An acidic protein surface poses a chemical problem: its carboxylates are comfortable in water, so a binder must repay the cost of covering them while also fitting the hydrophobic groups in between. Here that surface belongs to a bacterial GIY-YIG nuclease family protein.

Target: MDRKEMIRQYKETPRPAGVFVVRHRPSGRSLLGSSPDAPAMLNRIRAQLRMRGHPNKELQRDWNGGGADQFDFEVVDLLDEFEGPDLDVAAELEELEAVWREELGVEGAASY

Starting minibinder: MELEEIKKLVEEFEKEGDVEKLREAIRIIRRMEAENPKYRKLRIVAERVYKNYRKGEKNKKLEILLKKLKELINQ

Modelled complex:
Amino acid sequence: MDRKEMIRQYKETPRPAGVFVVRHRPSGRSLLGSSPDAPAMLNRIRAQLRMRGHPNKELQRDWNGGGADQFDFEVVDLLDEFEGPDLDVAAELEELEAVWREELGVEGAASY
Amino acid sequence: MELEEIKKLVEEFEKEGDVEKLREAIRIIRRMEAENPKYRKLRIVAERVYKNYRKGEKNKKLEILLKKLKELINQ
């Protein structure tokens, strides 16, 4: 398989859309969200925190104070790849995120 | 009427492990969603239960989703 065919197959692979969480173990606070590419979003958040440039000031403060080893970065759930080409991915992610936000209790004081 | 039928199918799935009952429930839910988008969450959760069950995963995620499915059916 040549390089162009490998790149084409890679681009045609569905993105891992889903729900993610960044959990601060000592405080019990979490940042929960969704993304069309949940692993990439977690990597972006981690990079932002390392560079002291994450927009959530409370999360950044906790990161600066306790360091990375106090945090868990996790993909919570993923959309099914058989949702179809006409699927409204944003609407699906919104509903899936709401389910996990409720079930994991990431609301109010427990949320960043 | 349709919610009662879905409830019975899910109960039979839980009791017997018959995944075809869950598939039948999902077909009904999809028809309900086509007529009323408020059933989208119900469909998403039911499909997540089915997918995790088919993978053979007996984990906390499946337990949480099944509990949520039952909550949504009873609303």

All structures, and all verdicts on whether a swap helps, harms or preserves binding, come from computation rather than measurement. Every swap is made in the binder, whose positions run to 75; residues with higher numbers belong to the target. The starting design is the first running best.

## Candidate 1

Problem: What follows from swapping arginine 48 to aspartate, lysine 61 to glutamate and lysine 68 to glutamine?

Solution: Predicted binding is greatly reduced, and no reliable pose emerges. The original residues form salt bridges with the target's Asp77, Asp80 and Glu102. Removing these and adding acids probably turns attraction into repulsion.

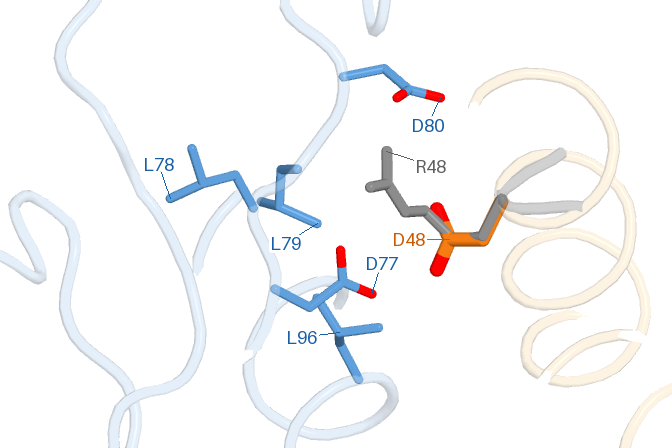
Arginine 48 to aspartate, overlaid on the earlier pose near Asp77 and Asp80, with the old side chain gray, the new orange and target residues blue. Dashes in these pictures mark polar contacts in a single prediction; some don't hold up in repeat predictions, and the text doesn't count them.

## Candidate 2

Problem: How does the binder fare with valine 45 to lysine, lysine 51 to glycine and glutamate 71 to threonine?

Solution: Predicted affinity decreases sharply, and the binder cannot be placed with confidence. Val45 originally grazes the target's Val99, Lys51 rests on Asp80, and Glu71 sits near other acids. These contacts do not identify a culprit.

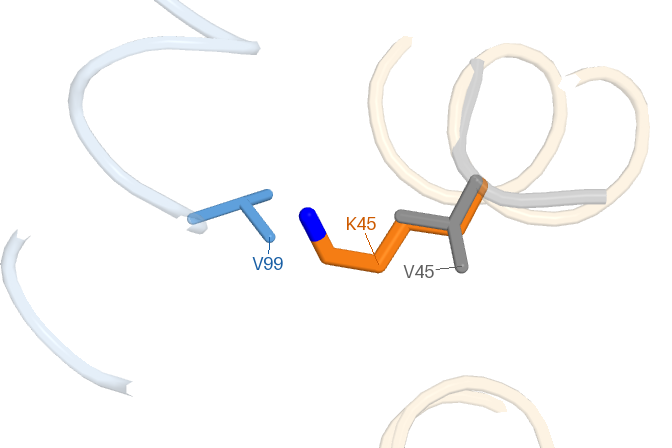
Valine 45 to lysine, overlaid on the earlier pose beside target Val99.

## Candidate 3

Problem: What comes of lysine 41 to arginine, isoleucine 44 to valine and glutamate 47 to lysine, all in helix 3?

Solution: Predicted binding is improved, and all three swaps enter the running best. Arg41 keeps the packing on the target's Glu95 and Val99 and adds a salt bridge to Glu95. Val44 meets hydrophobic Leu96, whereas isoleucine lay against Glu92 and Glu95. Lys47 replaces repulsion from Asp80 and Glu83 with a salt bridge to Glu83. Any of these could contribute.

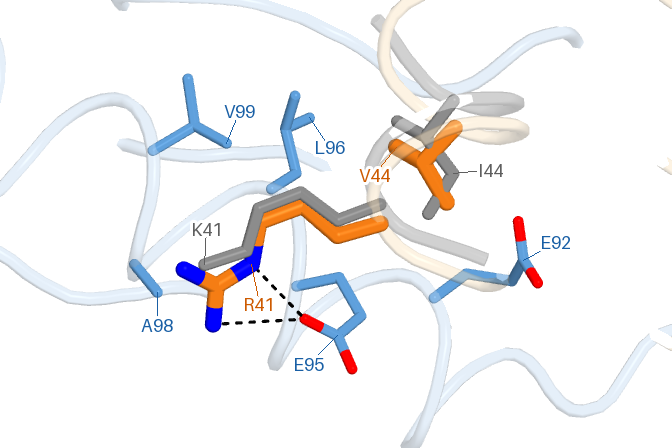
Lysine 41 to arginine and isoleucine 44 to valine, with target Glu95, Leu96 and Val99.

## Candidate 4

Problem: What does arginine 48 to tyrosine do alone?

Solution: Predicted affinity decreases. Tyrosine packs against the target's Leu79, Asp80 and Leu96 and hydrogen-bonds to Glu92 and the Asp80 backbone. However, it gives up arginine's bonds to the Asp77 and Asp80 side chains and the Leu78 backbone, which the ring's new contacts apparently cannot repay.

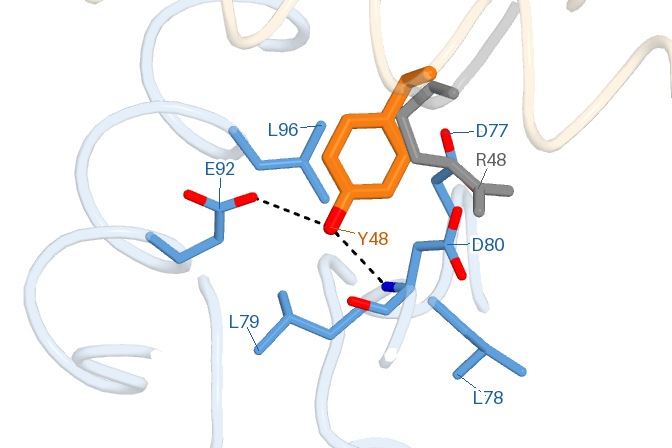
Arginine 48 to tyrosine, among target Asp77, Leu78, Asp80, Glu92 and Leu96.

## Candidate 5

Problem: What about arginine 41 to alanine, valine 45 to serine and lysine 47 to valine?

Solution: Predicted binding is much reduced, leaving the pose uncertain. The side chains that bridged to the target's Glu95 and Glu83 are gone, and smaller residues face Val99, so charge pairing and packing probably both suffer.

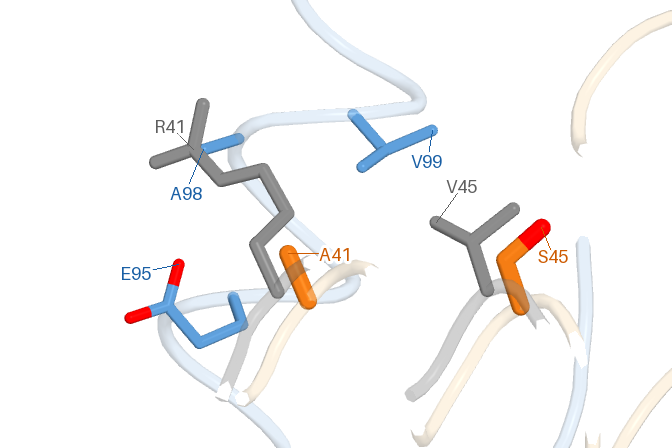
Arginine 41 to alanine and valine 45 to serine, overlaid on the earlier pose near target Glu95 and Val99.

## Candidate 6

Problem: How does arginine 48 to glutamine compare?

Solution: Predicted affinity increases, making this the running best. Glutamine forfeits the salt bridges but hydrogen-bonds to the target's Asp77, keeps the Leu78 backbone bond and packs on Leu96. The binder's Lys51 now pairs with Asp77. A compact amide seems to suit this partly hydrophobic spot better than a long cation.

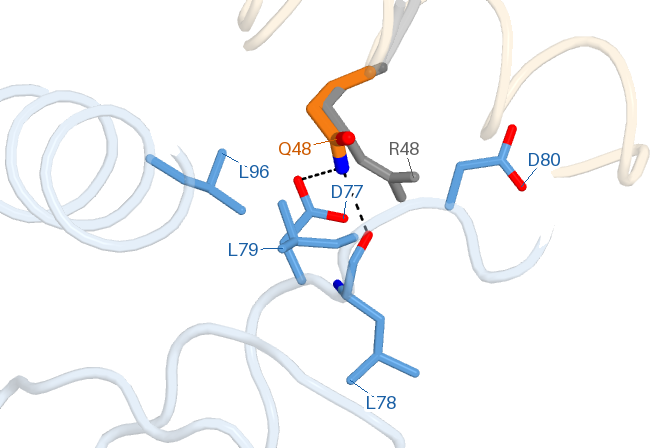
Arginine 48 to glutamine, with target Asp77, Leu78 and Leu96.

## Candidate 7

Problem: In helix 4, what is the effect of isoleucine 64 to tyrosine?

Solution: The swap reduces predicted binding. Tyrosine retains isoleucine's contacts with the target's Trp100 and Glu103, and adds packing and a backbone hydrogen bond at Val99. The contacts do not explain the decline.

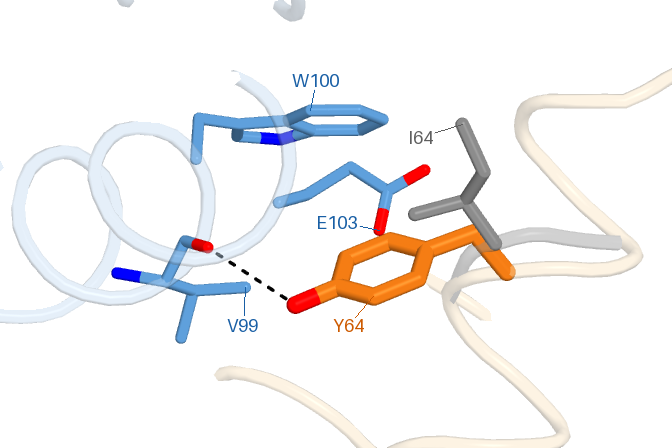
Isoleucine 64 to tyrosine, beside target Val99, Trp100 and Glu103.

## Candidate 8

Problem: What happens with arginine 30 to aspartate, arginine 41 to isoleucine and lysine 55 to isoleucine?

Solution: Predicted affinity decreases. These positions lose salt bridges to the target's Glu83, Glu95 and Glu81, respectively. Ile41 still packs on Val99, and helix 2 gains contact with Phe82, but the lost charge pairs may matter more.

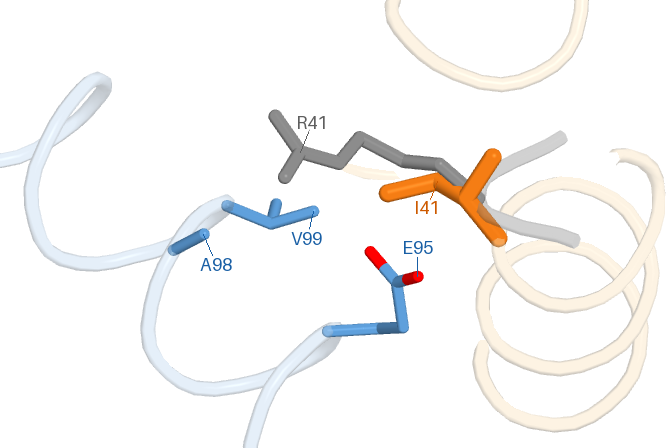
Arginine 41 to isoleucine, near target Glu95 and Val99.

## Candidate 9

Problem: Where do arginine 40 to lysine, valine 44 to arginine and glutamine 48 to arginine lead?

Solution: Predicted binding is severely reduced, with no trustworthy pose. In the running best, Arg40 lies against the target's Glu95, while Val44 and Gln48 both touch Leu96. Two long cations may crowd that leucine, despite the surrounding acids.

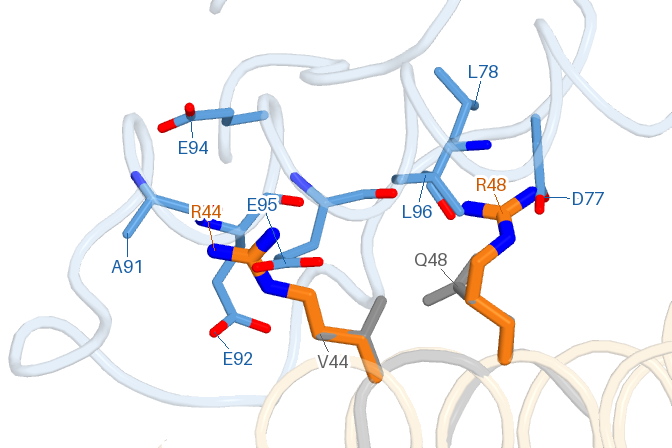
Glutamine 48 to arginine and valine 44 to arginine, overlaid on the earlier pose around target Asp77, Glu95 and Leu96.

## Candidate 10

Problem: What results from lysine 51 to glutamine?

Solution: Predicted binding is essentially unchanged, so the running best stands. Lysine's bonds to the target's Asp77 and Leu78 backbone give way to a hydrogen bond with the Asp80 backbone. A positive charge seems dispensable here.

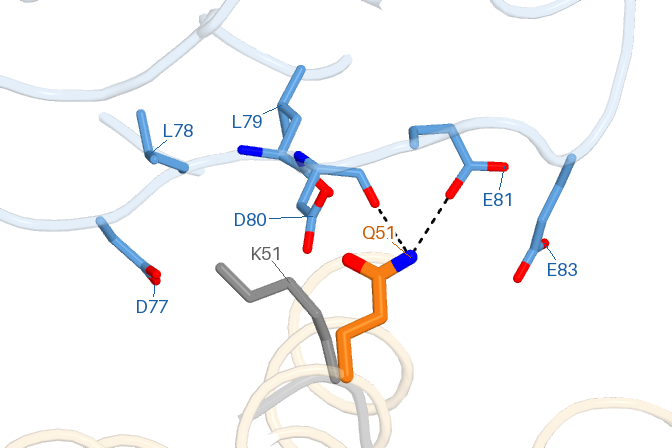
Lysine 51 to glutamine, near target Asp77, Leu78 and Asp80.

## Candidate 11

Problem: How do arginine 30 to glutamine, lysine 51 to glycine and lysine 61 to valine play out?

Solution: Predicted affinity increases greatly, and all three swaps are carried forward. Gln30 trades a salt bridge with the target's Glu83 for packing on Phe82, joined by the binder's Arg23, Ile26 and Arg27. Gly51 only brushes Asp80. Val61 keeps the Trp100 contact while dropping lysine's bonds to Val76 and Asp77.

Covering the aromatic rings plausibly outweighs the lost salt bridges, though no swap can be credited alone. Gly51 also appears in candidate 2, so its company evidently matters.

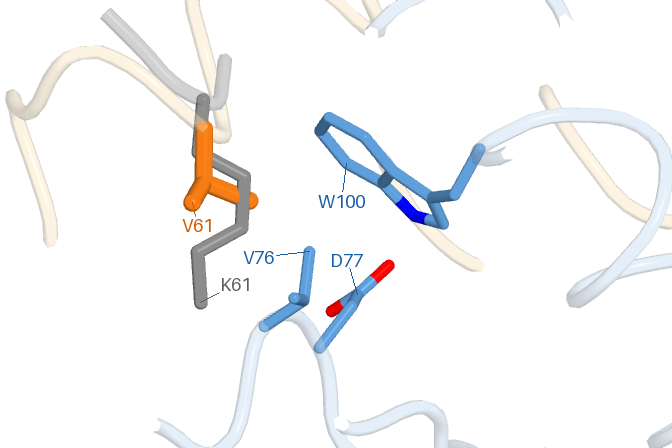
Lysine 61 to valine, with target Val76, Asp77 and Trp100.

## Candidate 12

Problem: What follows from arginine 27 to lysine, arginine 41 to tyrosine and valine 44 to lysine?

Solution: A steep decrease in predicted affinity comes with an unreliable pose. The swaps disturb Arg27's contacts with the target's Phe82 and Glu83, remove Arg41's bridges to Glu95 and Glu102, and put a charge where Val44 meets Leu96. Any could be costly.

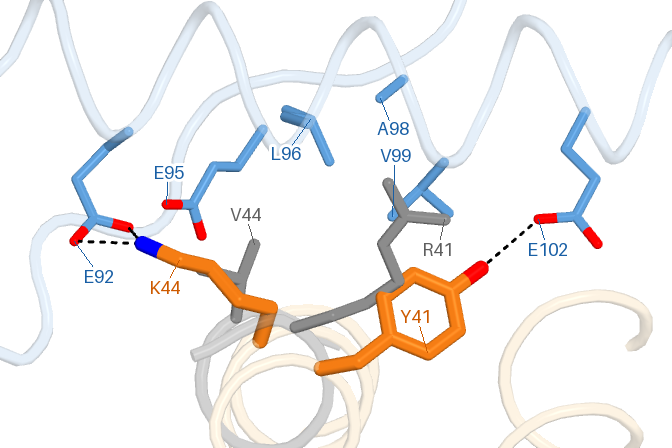
Arginine 41 to tyrosine and valine 44 to lysine, near target Glu95, Leu96 and Glu102.

## Candidate 13

Problem: What about arginine 27 to isoleucine, arginine 41 to methionine and lysine 47 to arginine?

Solution: Predicted binding is strongly reduced. Ile27 loses hold of the target's Phe82 and Glu83. Met41 retains only Val99, and Arg47 keeps lysine's bridge to Glu92 but not to Asp86. Fewer charge pairs and a less covered Phe82 are likely causes.

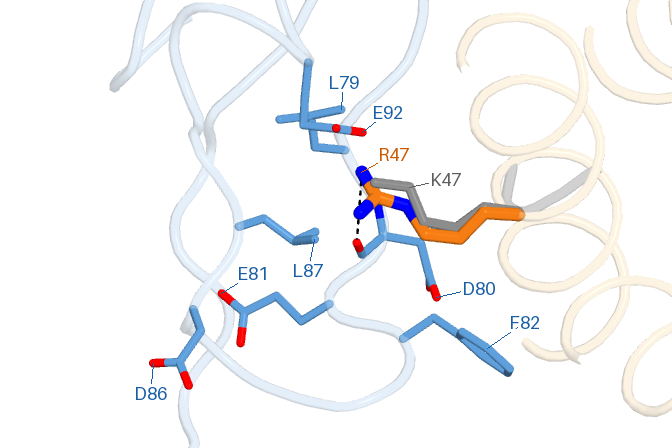
Lysine 47 to arginine, among target Asp80, Phe82, Asp86 and Glu92.

## Candidate 14

Problem: What comes of glutamine 30 to arginine, glutamine 48 to arginine and tyrosine 50 to phenylalanine?

Solution: Predicted affinity decreases. Arg48 regains salt bridges to the target's Asp77 and Asp80, but positions 30 and 50 release Phe82, as do Arg23, Ile26 and Arg27. Uncovering that ring probably costs more than the bridges return.

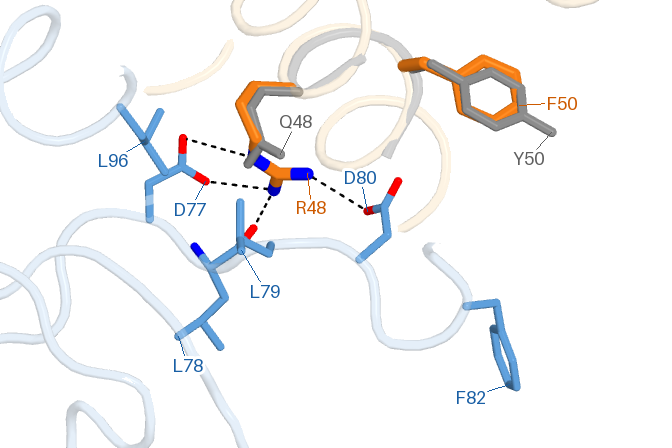
Glutamine 48 to arginine and tyrosine 50 to phenylalanine, with target Asp77, Asp80 and Phe82.

## Candidate 15

Problem: How does arginine 41 to asparagine fare alone?

Solution: Predicted binding is reduced. Asparagine still touches the target's Glu95 but loses Val99 and the salt bridges to Glu95 and Glu102. This single swap suggests that arginine's reach and charge both count.

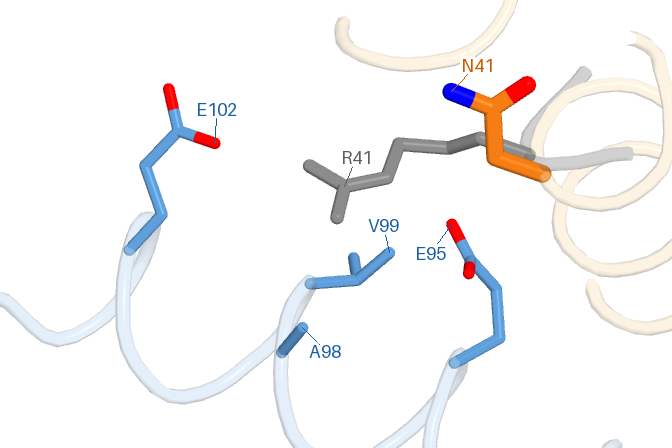
Arginine 41 to asparagine, near target Glu95, Val99 and Glu102.

## Candidate 16

Problem: What happens with isoleucine 26 to glutamate, arginine 27 to histidine and asparagine 52 to tyrosine?

Solution: Predicted affinity decreases. Glu26 leaves the target's Phe82 and sits near the like-charged Glu83, while His27 holds neither residue. Tyr52 keeps the hydrogen bond to Asp77 and adds packing there, apparently too little to compensate.

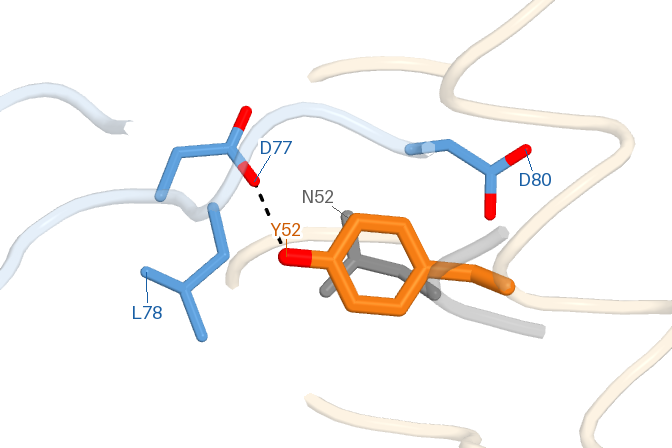
Asparagine 52 to tyrosine, beside target Asp77.

## What the target wants

Candidate 11 is the best overall, with a confidently modelled interface and predicted binding greatly improved over the start. It carries Gln30, Arg41, Val44, Lys47, Gln48, Gly51 and Val61.

Final design: MELEEIKKLVEEFEKEGDVEKLREAIRIIQRMEAENPKYRRLRVVAKQVYGNYRKGEKNKVLEILLKKLKELINQ

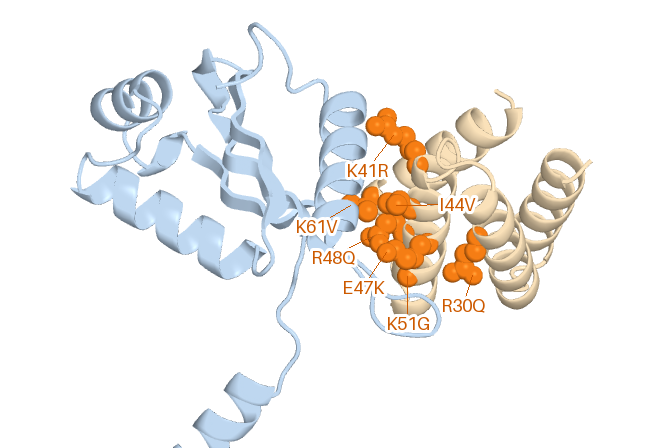
The final complex, with target pale blue, binder pale orange and side chains that differ from the start as orange spheres.

The predictions favor covering the target's hydrophobic residues while pairing the acids around them. The binder's Arg23, Ile26, Arg27, Gln30 and Tyr50 gather around Phe82, small Val44 meets Leu96, and aliphatic Val61, Ile64 and Leu65 pack on Trp100. Long cations suit position 41, facing Glu95 and Glu102, and position 47, facing Asp86 and Glu92. Position 48 does best with a neutral amide that bonds to Asp77 and the neighboring backbone, while position 51 needs no charge.

The predictions disfavor tyrosine at 48 or 64, arginine at 48 and asparagine at 41. Judging from combined swaps only, they also argue against new acids facing the target, long cations at 44 and changes that uncover Phe82.